The target is a thioredoxin family protein from Gudongella.

Target sequence: MEESRIFWIKDQTELDEFSARGRFILYFSSKGCNVCHSVFPKLIQLLKDHPIDIGRIDVDDSKKLAGQSLIFSIPTIIIFDEGREIHRESRFIDFLGLERLFSIMFQ

Starting binder sequence: SFEYEFFKEFEEEKEDRAEYERELEEIIEDPEASPKTRRLARRELKKFKKTEKRYKEEFEEYRRRNQ

The predicted pose of the binder on its target:
Amino acid sequence: MEESRIFWIKDQTELDEFSARGRFILYFSSKGCNVCHSVFPKLIQLLKDHPIDIGRIDVDDSKKLAGQSLIFSIPTIIIFDEGREIHRESRFIDFLGLERLFSIMFQ
Amino acid sequence: SFEYEFFKEFEEEKEDRAEYERELEEIIEDPEASPKTRRLARRELKKFKKTEKRYKEEFEEYRRRNQ
């Protein structure tokens, strides 16, 4: 996946602007989360040929955004289509299930 | 092999998975948590258990093939 498809989101204004995409992914993490660091490259690899942008949110830097999204563990991946949350995965990510979901979403 | 490394990681995470399950149960039983938060935790726990069961079955099948 190109670096140009990955965006850091730190406040509500940036989230609102990012969410105008309709179809996008939010990735909630923290700097001290080792699992988060290992999961993100796997997500990127899974999405390398799919036209979707990822918004990254640090839950420690952006506590209000994490609270609004009901984040109670990290990492959390939330998938939006047509501006609506259609799926989320937390902590122990089911990449096999995500692969199937993305194959349906993109064809 | 990929299957070996996948199931090795799955087994290494056993204690962390058990802790996560307890964390979800604590949220579900927490009277201070909002109803919406508790509903999400219940949904996550159900999905977590279903996925874990599927992976355990796949792991046992892998072991039988590779004895």
């Amino acid at each position: 996946m190109e670096e140009s498809r990955i965006f850091w989101i730190k406040d509500q204004t940036e989230l609102d602007e990012f969410s105008a995409r309709g179809r996008f992914i939010l990735y909630f993490s923290s700097k001290g989360c080792n699992v988060c660091h290992s999961v993100f490259p796997k997500l990127i690899q899974l999405l390398k040929d799919h036209p979707i942008d990822i918004g990254r949110i640090d839950v420690d830097d952006s506590k209000k955004l994490a609270g609004q999204s009901l984040i109670f563990s990290i990492p959390t991946i939330i998938i939006f289509d047509e501006g609506r949350e259609i799926h989320r995965e937390s902590r122990f990510i089911d990449f096999l299930g995500l692969e199937r979901l993305f194959s349906i979403m993109f064809q | 092999s990929f299957e070996y490394e996948f199931f090795k990681e799955f087994e290494e995470e056993k204690e962390d998975r058990a802790e996560y399950e307890r964390e979800l149960e604590e949220i579900i039983e927490d009277p201070e948590a909002s109803p919406k938060t508790r509903r999400l935790a219940r949904r996550e726990l159900k999905k977590f258990k279903k996925t874990e069961k599927r992976y355990k079955e796949e792991f046992e099948e892998y072991r039988r093939r590779n004895q």

All structures and binding effects described here come from prediction rather than measurement.

## Variant 1: Arg17Ala

Arg17, in the binder's second helix, lies against Phe92 in a loop of the target. As a result of Arg17Ala, predicted affinity decreases sharply, and the starting design remains the baseline. No reliable bound structure emerges. In this design, the long arginine side chain may give the aromatic ring support that a methyl group cannot.

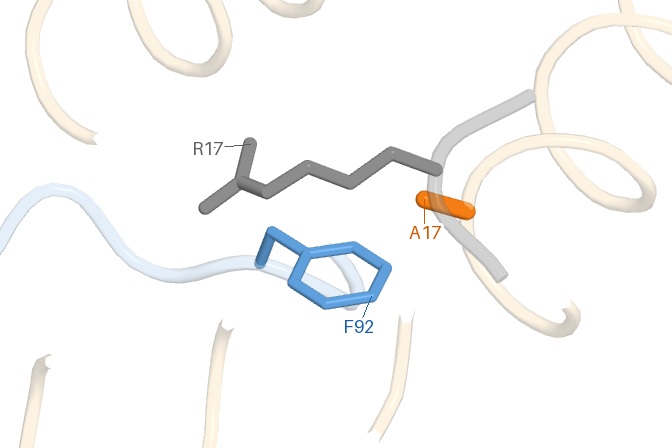
Arg17Ala beside target Phe92, with the old side chain in gray, the new one in orange and the target's residues in blue. These views use one predicted model apiece and draw its polar contacts as dashes; the description keeps to bonds found in a majority of the models.

## Variant 2: Asp16Pro/Arg17Ile/Tyr20Phe

In the binder's second helix, Asp16 grazes target Phe92, Arg17 rests on it, and Tyr20 contacts Arg91 and Phe92 while hydrogen-bonding to Ser73. The variant probably binds the target far worse and is set aside. Its placement is uncertain. Proline can disturb a helix, isoleucine branches close to the backbone, and phenylalanine lacks tyrosine's hydroxyl, so any of the three could contribute.

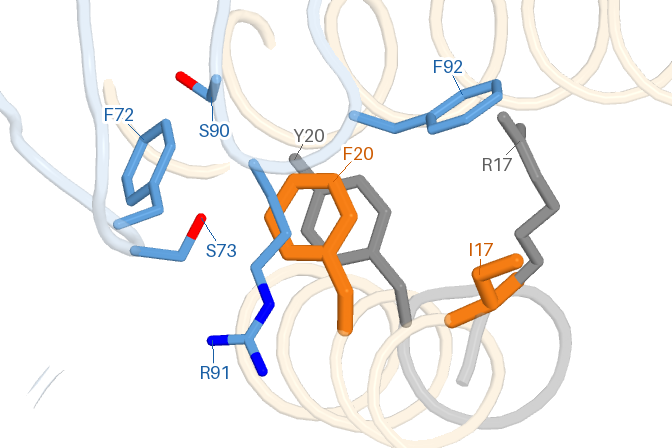
Tyr20Phe and Arg17Ile with target Phe72, Ser73, Ser90, Arg91 and Phe92.

## Variant 3: Arg17Trp

The binder's Arg17, in contact with target Phe92, now gives way to the largest aromatic side chain. Arg17Trp pushes predicted binding steeply downward, and the baseline stands. The complex cannot be modelled with confidence. Although aromatic rings often pair well, a rigid indole may not fit where a flexible arginine does.

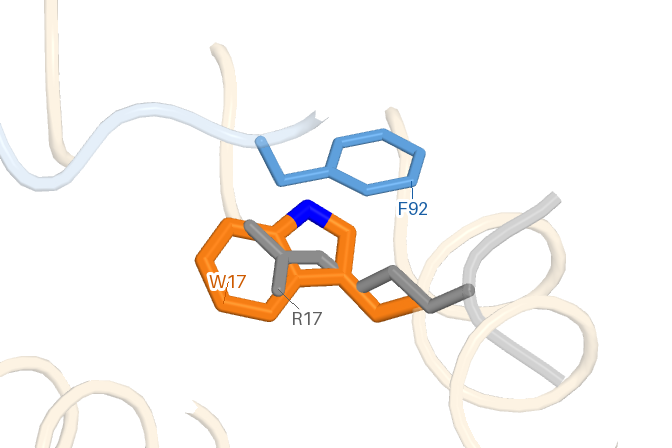
Arg17Trp next to target Phe92.

## Variant 4: Arg17Leu

Leucine, which is nonpolar and well suited to helices, replaces the binder arginine that flanks target Phe92. Variant Arg17Leu behaves as a compromised binder in the prediction, though less severely than the alanine or tryptophan variant, and is dropped. Again there is no dependable binding geometry. Hydrophobic character alone seems unable to reproduce what arginine offers in the starting design.

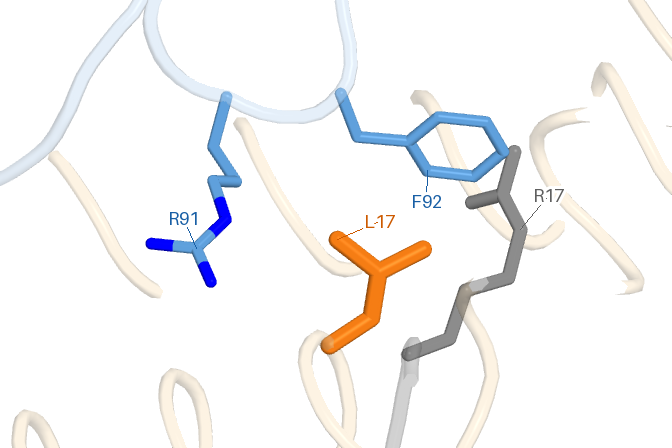
Arg17Leu with target Arg91 and Phe92.

## Variant 5: Leu24Phe

Leu24, farther along the binder's second helix, touches Phe72 in another target loop. With Leu24Phe, computed affinity falls a long way, leaving the baseline unchanged. No trustworthy complex is available to show why. The larger ring may crowd Phe72 or the binder's own helices.

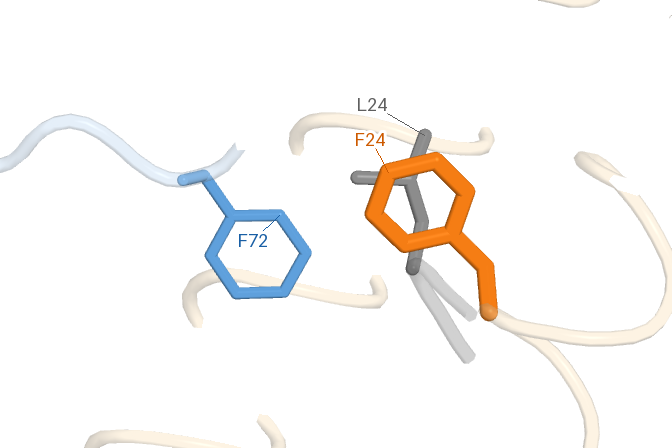
Leu24Phe beside target Phe72.

## Variant 6: Lys47Gln

Lys47, in the binder's third helix, meets a target strand, forming a salt bridge with Glu89 and a hydrogen bond to the Arg88 backbone. The Lys47Gln variant is predicted to bind the target better and becomes the baseline.

Gln47 keeps the backbone hydrogen bond without the salt bridge. Elsewhere, binder Phe6 reaches target Leu96, Leu40 meets Arg88, and Glu44 leaves Phe72 and hydrogen-bonds to the Ser90 backbone. A neutral amide plausibly satisfies the strand at a lower cost in shed water, while removing a positive charge near target Arg88.

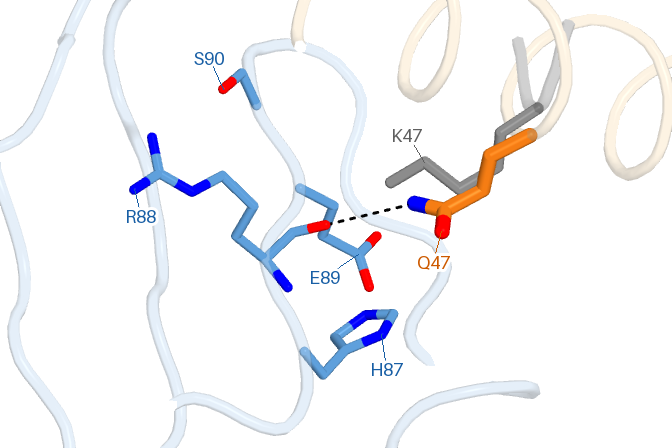
Lys47Gln with target His87, Arg88, Glu89 and Ser90.

## Variant 7: Arg17Ala

Arg17Ala returns, this time in the binder carrying Gln47, where Arg17 still leans on target Phe92. The substitution drives expected binding far downward and is not kept.

Ala17 does touch Phe92, but binder Asp16 and Tyr20 lose that ring, and Leu40 loses target Arg88. New contacts join binder Phe6 to Phe95, Phe10 to Phe92, and Thr37 to Phe72. In this background, shortening residue 17 appears to let the interface settle into a less favorable arrangement.

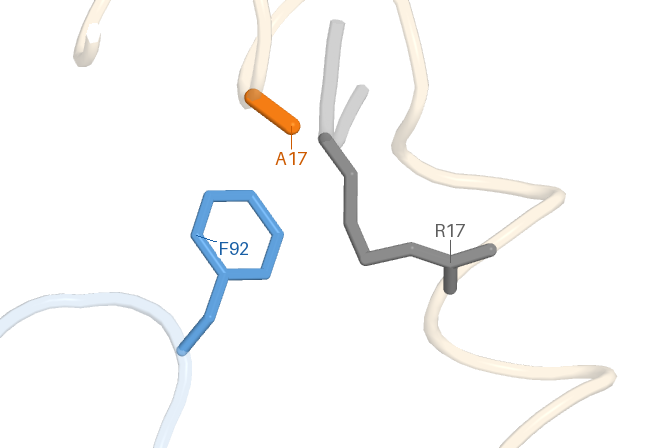
Arg17Ala and target Phe92.

## Variant 8: Phe59Tyr

Phe59, late in the binder's third helix, has no persistent contact with the target. Variant Phe59Tyr is modelled as equivalent to the baseline, which retains phenylalanine. Tyr59 also stays clear of the target, so the added hydroxyl presumably has nothing to gain or disrupt at the interface.

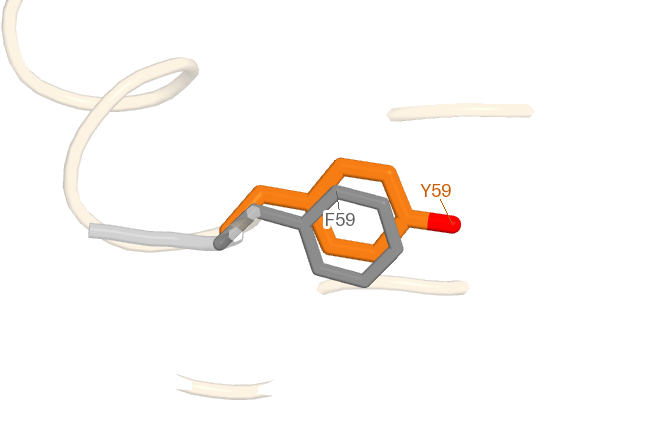
Phe59Tyr, with no target residue close enough to be drawn.

## Variant 9: Glu13Met/Thr37Ala/Leu40Gln

Glu13, in a binder loop, lies against target Phe92. In the third helix, Thr37 skims target Leu70 and Phe72, while Leu40 contacts Leu70 and Arg88. As a result of these substitutions, predicted affinity increases, and all three enter the baseline.

Met13 keeps the Phe92 contact, Ala37 settles against Phe72, and Gln40 spans Leu70, Phe72 and Arg88. Binder Tyr20 gains a contact with Ser90. Glu44 gives up its hydrogen bond to the Ser90 backbone, returns to Phe72 and forms a salt bridge with Arg88. Meanwhile, binder Phe6 releases Leu96 and Leu24 releases Phe72.

Methionine probably suits an aromatic neighbor better than a carboxylate does, alanine may allow a closer approach, and glutamine fits a boundary between nonpolar and charged surface. Their individual contributions cannot be separated.

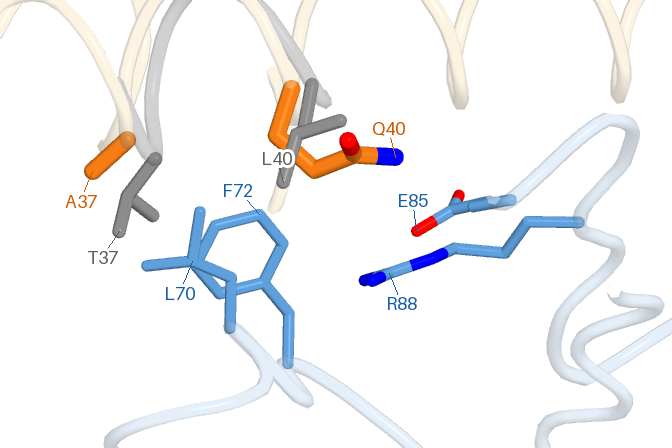
Leu40Gln and Thr37Ala with target Leu70, Phe72, Glu85 and Arg88.

## Variant 10: Phe6Ile/Arg17Lys/Lys36Tyr

The substitutions fall one in each binder helix: Phe6 touches target Phe95, Arg17 touches Phe92, and Lys36 touches Leu70. This variant likely binds the target worse and is discarded.

Ile6 and Lys17 keep the same partners, but Tyr36 only brushes Leu70, and binder Glu44 loses Phe72. Looser packing around Leu70 and Phe72 is one possible cause, though no single substitution can be blamed.

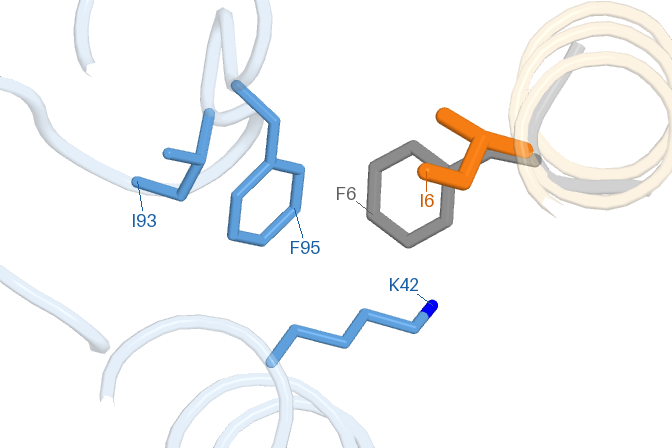
Phe6Ile with target Lys42, Ile93 and Phe95.

## Variant 11: Lys36Arg

Lys36, early in the binder's third helix, rests against target Leu70. Lys36Arg leaves predicted binding essentially where it was, so the baseline keeps lysine. Arg36 preserves the Leu70 contact and adds a hydrogen bond to the backbone of target Gln68. At the rim of an interface, such a bond may do little more than replace one with water.

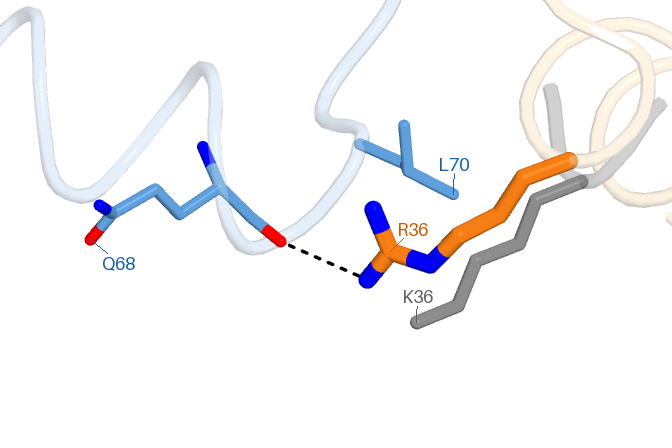
Lys36Arg with target Gln68 and Leu70.

## Variant 12: Tyr20Gln

The binder's Tyr20 nestles among target Ser73, Ser90, Arg91 and Phe92 and hydrogen-bonds to the Ser90 backbone. Variant Tyr20Gln is computed to be a weaker binder and is not adopted.

Gln20 retains the hydrogen bond and the Arg91 contact but loses the packing with Ser73, Ser90 and Phe92. Binder Phe48 also leaves Phe92, and Gln47 and Arg54 stop nestling against Glu89 and Asp94, respectively. Binder Phe6 regains Leu96, and hydrogen bonds link Gln47 to the Arg88 backbone and Tyr55 to Asp94. Since polar bonds remain plentiful, the likelier deficit is the broad surface of the tyrosine ring.

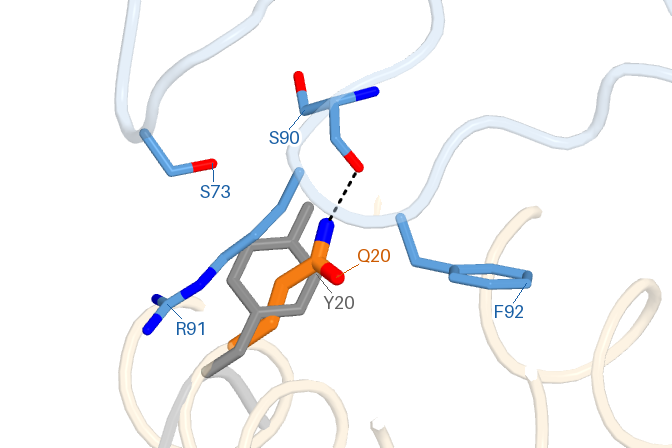
Tyr20Gln with target Ser73, Ser90, Arg91 and Phe92.

## Variant 13: Phe6Val

Phe6, in the binder's first helix, contacts target Phe95. After Phe6Val, predicted affinity holds, and the baseline is unchanged. The shorter Val6 makes no lasting target contact, which suggests that the pairing with Phe95 is peripheral.

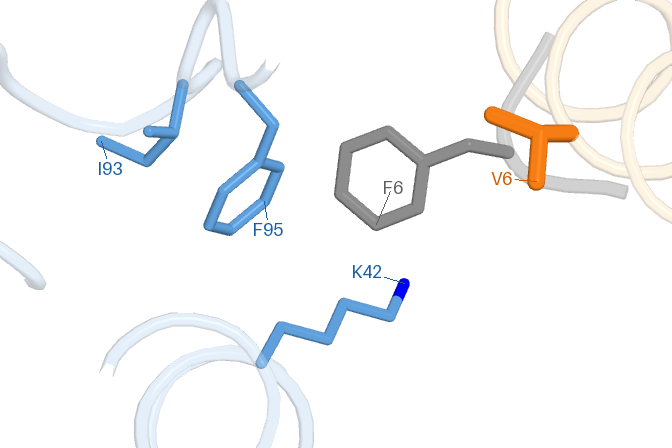
Phe6Val with target Lys42, Ile93 and Phe95.

## Variant 14: Phe10Tyr/Arg17Ala/Arg54Ser

Binder Phe10 and Arg17 both touch target Phe92. Arg54, in the third helix, lies against target Asp94 and Leu96 and forms a salt bridge with Asp94, but also sits near the like charge of Arg100. The variant probably binds about as well as the baseline and is not carried forward.

Tyr10 has no regular target contact, Ala17 still touches Phe92, and Ser54 hydrogen-bonds to Asp94. Binder Tyr55 gains contacts with Phe92 and Ile93. The tolerance of Ala17 is striking after its earlier cost. Met13, now in the baseline, may cover Phe92 well enough to make arginine less necessary, or relief of the repulsion with Arg100 may offset a loss. This variant cannot distinguish the two.

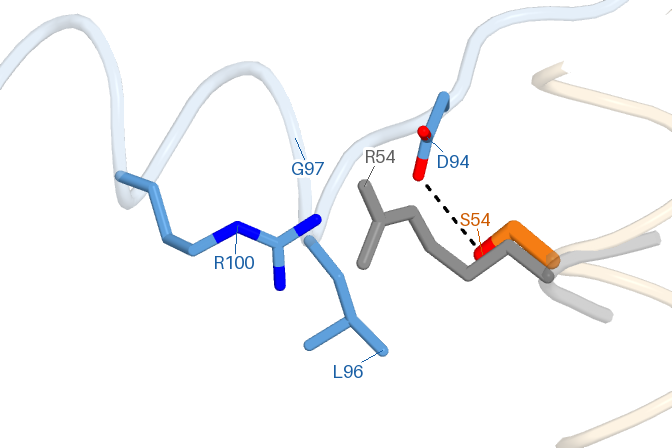
Arg54Ser with target Asp94, Leu96, Gly97 and Arg100.

## Variant 15: Glu3Leu/Tyr20Arg/Glu44Pro

Binder Glu3 has no stable target contact, Tyr20 occupies the site between target Ser73 and residues Ser90 to Phe92, and Glu44 touches Phe72 and pairs with Arg88. Together the substitutions push modelled binding far downward, and the baseline stands.

No credible bound arrangement is found. Arg20 would replace the ring with a positive charge beside target Arg91, while Pro44 would remove a salt bridge and could kink the third helix. Either might account for the loss.

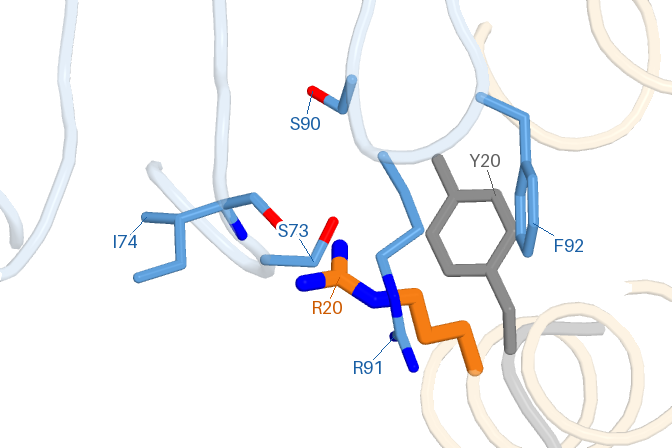
Tyr20Arg, laid onto the baseline's pose, with target Ser73, Ile74, Ser90, Arg91 and Phe92.

## Variant 16: Phe2Met

Phe2, at the start of the binder's first helix, touches target Phe95. Variant Phe2Met is expected to match the baseline, and phenylalanine stays. Met2 does not consistently reach the target. As with Phe6Val, giving up a Phe95 contact seems to cost little.

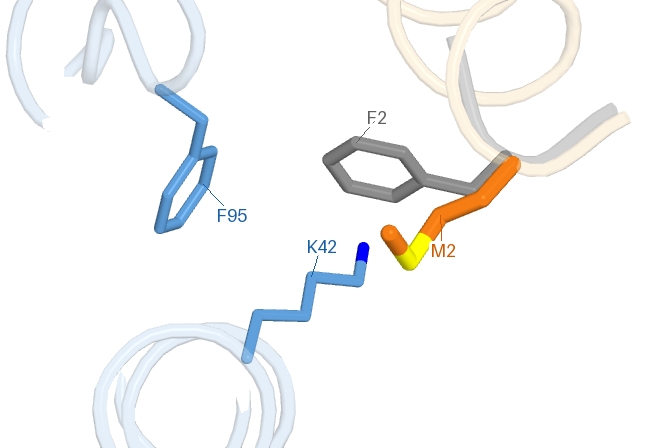
Phe2Met with target Lys42 and Phe95.

## Variant 17: Tyr55Ser

Tyr55, in the binder's third helix, hydrogen-bonds to the backbone of target Ile93. With Tyr55Ser, computed affinity stays about level, and the baseline is retained.

Ser55 has no enduring target contact. Binder Gln47 exchanges its Glu89 contact for a hydrogen bond to the Arg88 backbone, while Tyr20 loses its packing with Ser90 and Lys36 leaves Leu70. The bond to Ile93 appears dispensable, perhaps because water can take its place.

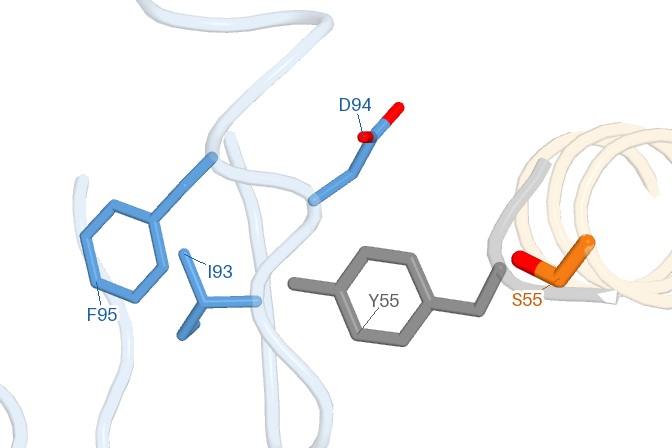
Tyr55Ser with target Ile93, Asp94 and Phe95.

## Variant 18: Asp16Pro/Tyr20Leu/Ala37Leu

Binder Asp16 lightly touches target Arg91 and Phe92. Tyr20 contacts both, along with Ser73 and Ser90, and hydrogen-bonds to the Ser90 backbone. Ala37 sits against Phe72. The variant is predicted to bind the target worse and is set aside.

Pro16 meets Phe92, Leu20 reaches only Arg91 and Phe92, and Leu37 contacts Leu70 instead of Phe72. Binder Leu24 regains Phe72, and Glu44 and Gln47 hydrogen-bond to Ser90 and the Arg88 backbone, respectively. However, packing is lost between Gln47 and Glu89, Phe48 and Phe92, and Arg54 and Asp94. Tyr20Gln shows these same losses, which points toward the missing tyrosine without clearing the other substitutions.

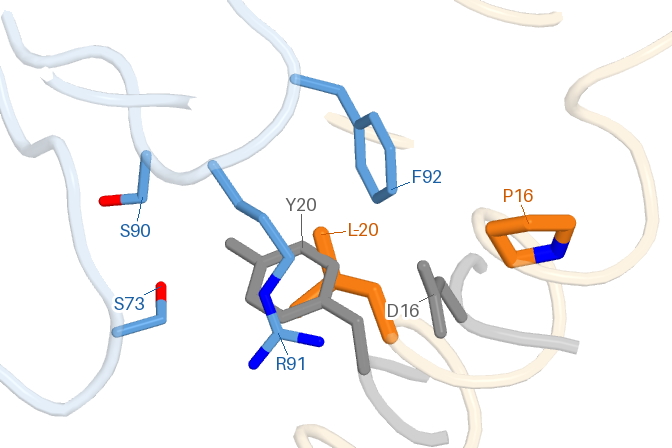
Tyr20Leu and Asp16Pro with target Ser73, Ser90, Arg91 and Phe92.

## Variant 19: Glu44Asp

Glu44, midway along the binder's third helix, lies against target Phe72 and forms a salt bridge with Arg88. Glu44Asp moves predicted binding upward and joins the baseline.

Asp44 only grazes Phe72, Arg88 and Ser90, and binder Lys36 loses Leu70, so the contacts do not explain the gain. Possibly the shorter side chain eases crowding or keeps its charge from being buried against Phe72.

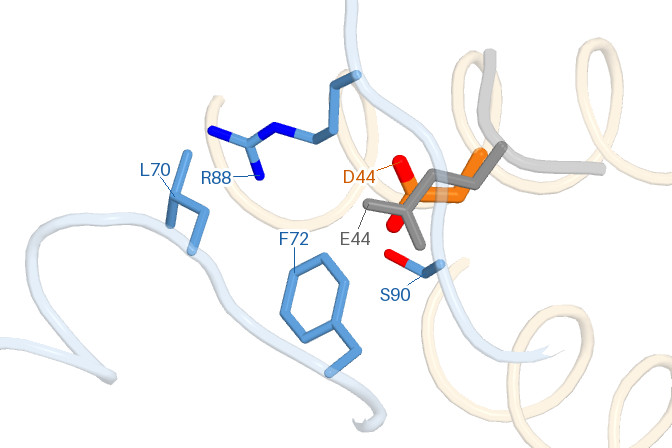
Glu44Asp with target Leu70, Phe72, Arg88 and Ser90.

## What the target asks of a binder

The best design overall carries Glu13Met/Thr37Ala/Leu40Gln/Glu44Asp/Lys47Gln. It is predicted to bind far better than the starting design, through a confidently modelled interface.

Final binder sequence: SFEYEFFKEFEEMKEDRAEYERELEEIIEDPEASPKARRQARRDLKQFKKTEKRYKEEFEEYRRRNQ

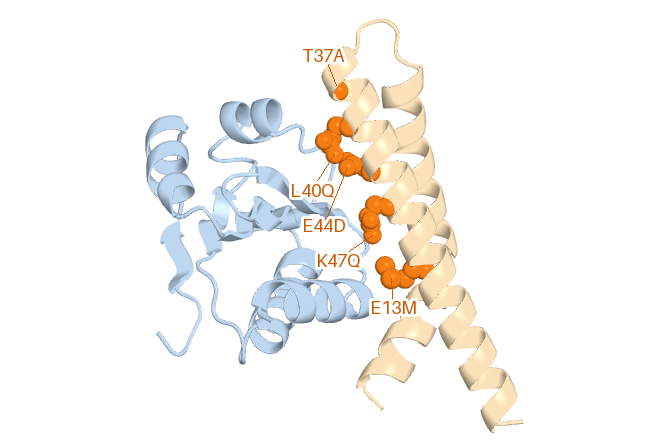
The final complex, with the target in pale blue, the binder in pale orange and the side chains that differ from the start as orange spheres.

The predictions favor a binder that encloses two target loop phenylalanines. Phe92 is surrounded by binder Met13, Arg17, Tyr20, Phe48 and Thr51, which offer rings or nonpolar stretches of side chain. Phe72 is met by Ile27, Ala37, Gln40 and Ala41, a mostly nonpolar surface with small residues on the third helix. Tyrosine is preferred at binder position 20, since every variant that replaces it has weaker predicted binding. Arginine is the safest choice at 17, although alanine is tolerated in one later combination.

Along the target strand bearing Arg88 and Glu89, the predictions favor neutral glutamine at binder position 47 and the shorter aspartate at 44, even though each substitution gives up a salt bridge. Binder Glu23 and Arg54 still pair with target Arg91 and Asp94, but Arg54 can yield to serine in combination. Binder positions 2, 6, 55 and 59 accept the single substitutions tried, as does 36, where an extra hydrogen bond brings no predicted benefit.

The predictions argue against removing the Tyr20 ring, placing a bulky aromatic at binder position 17 or 24 and, less conclusively, putting proline in the contacting helices.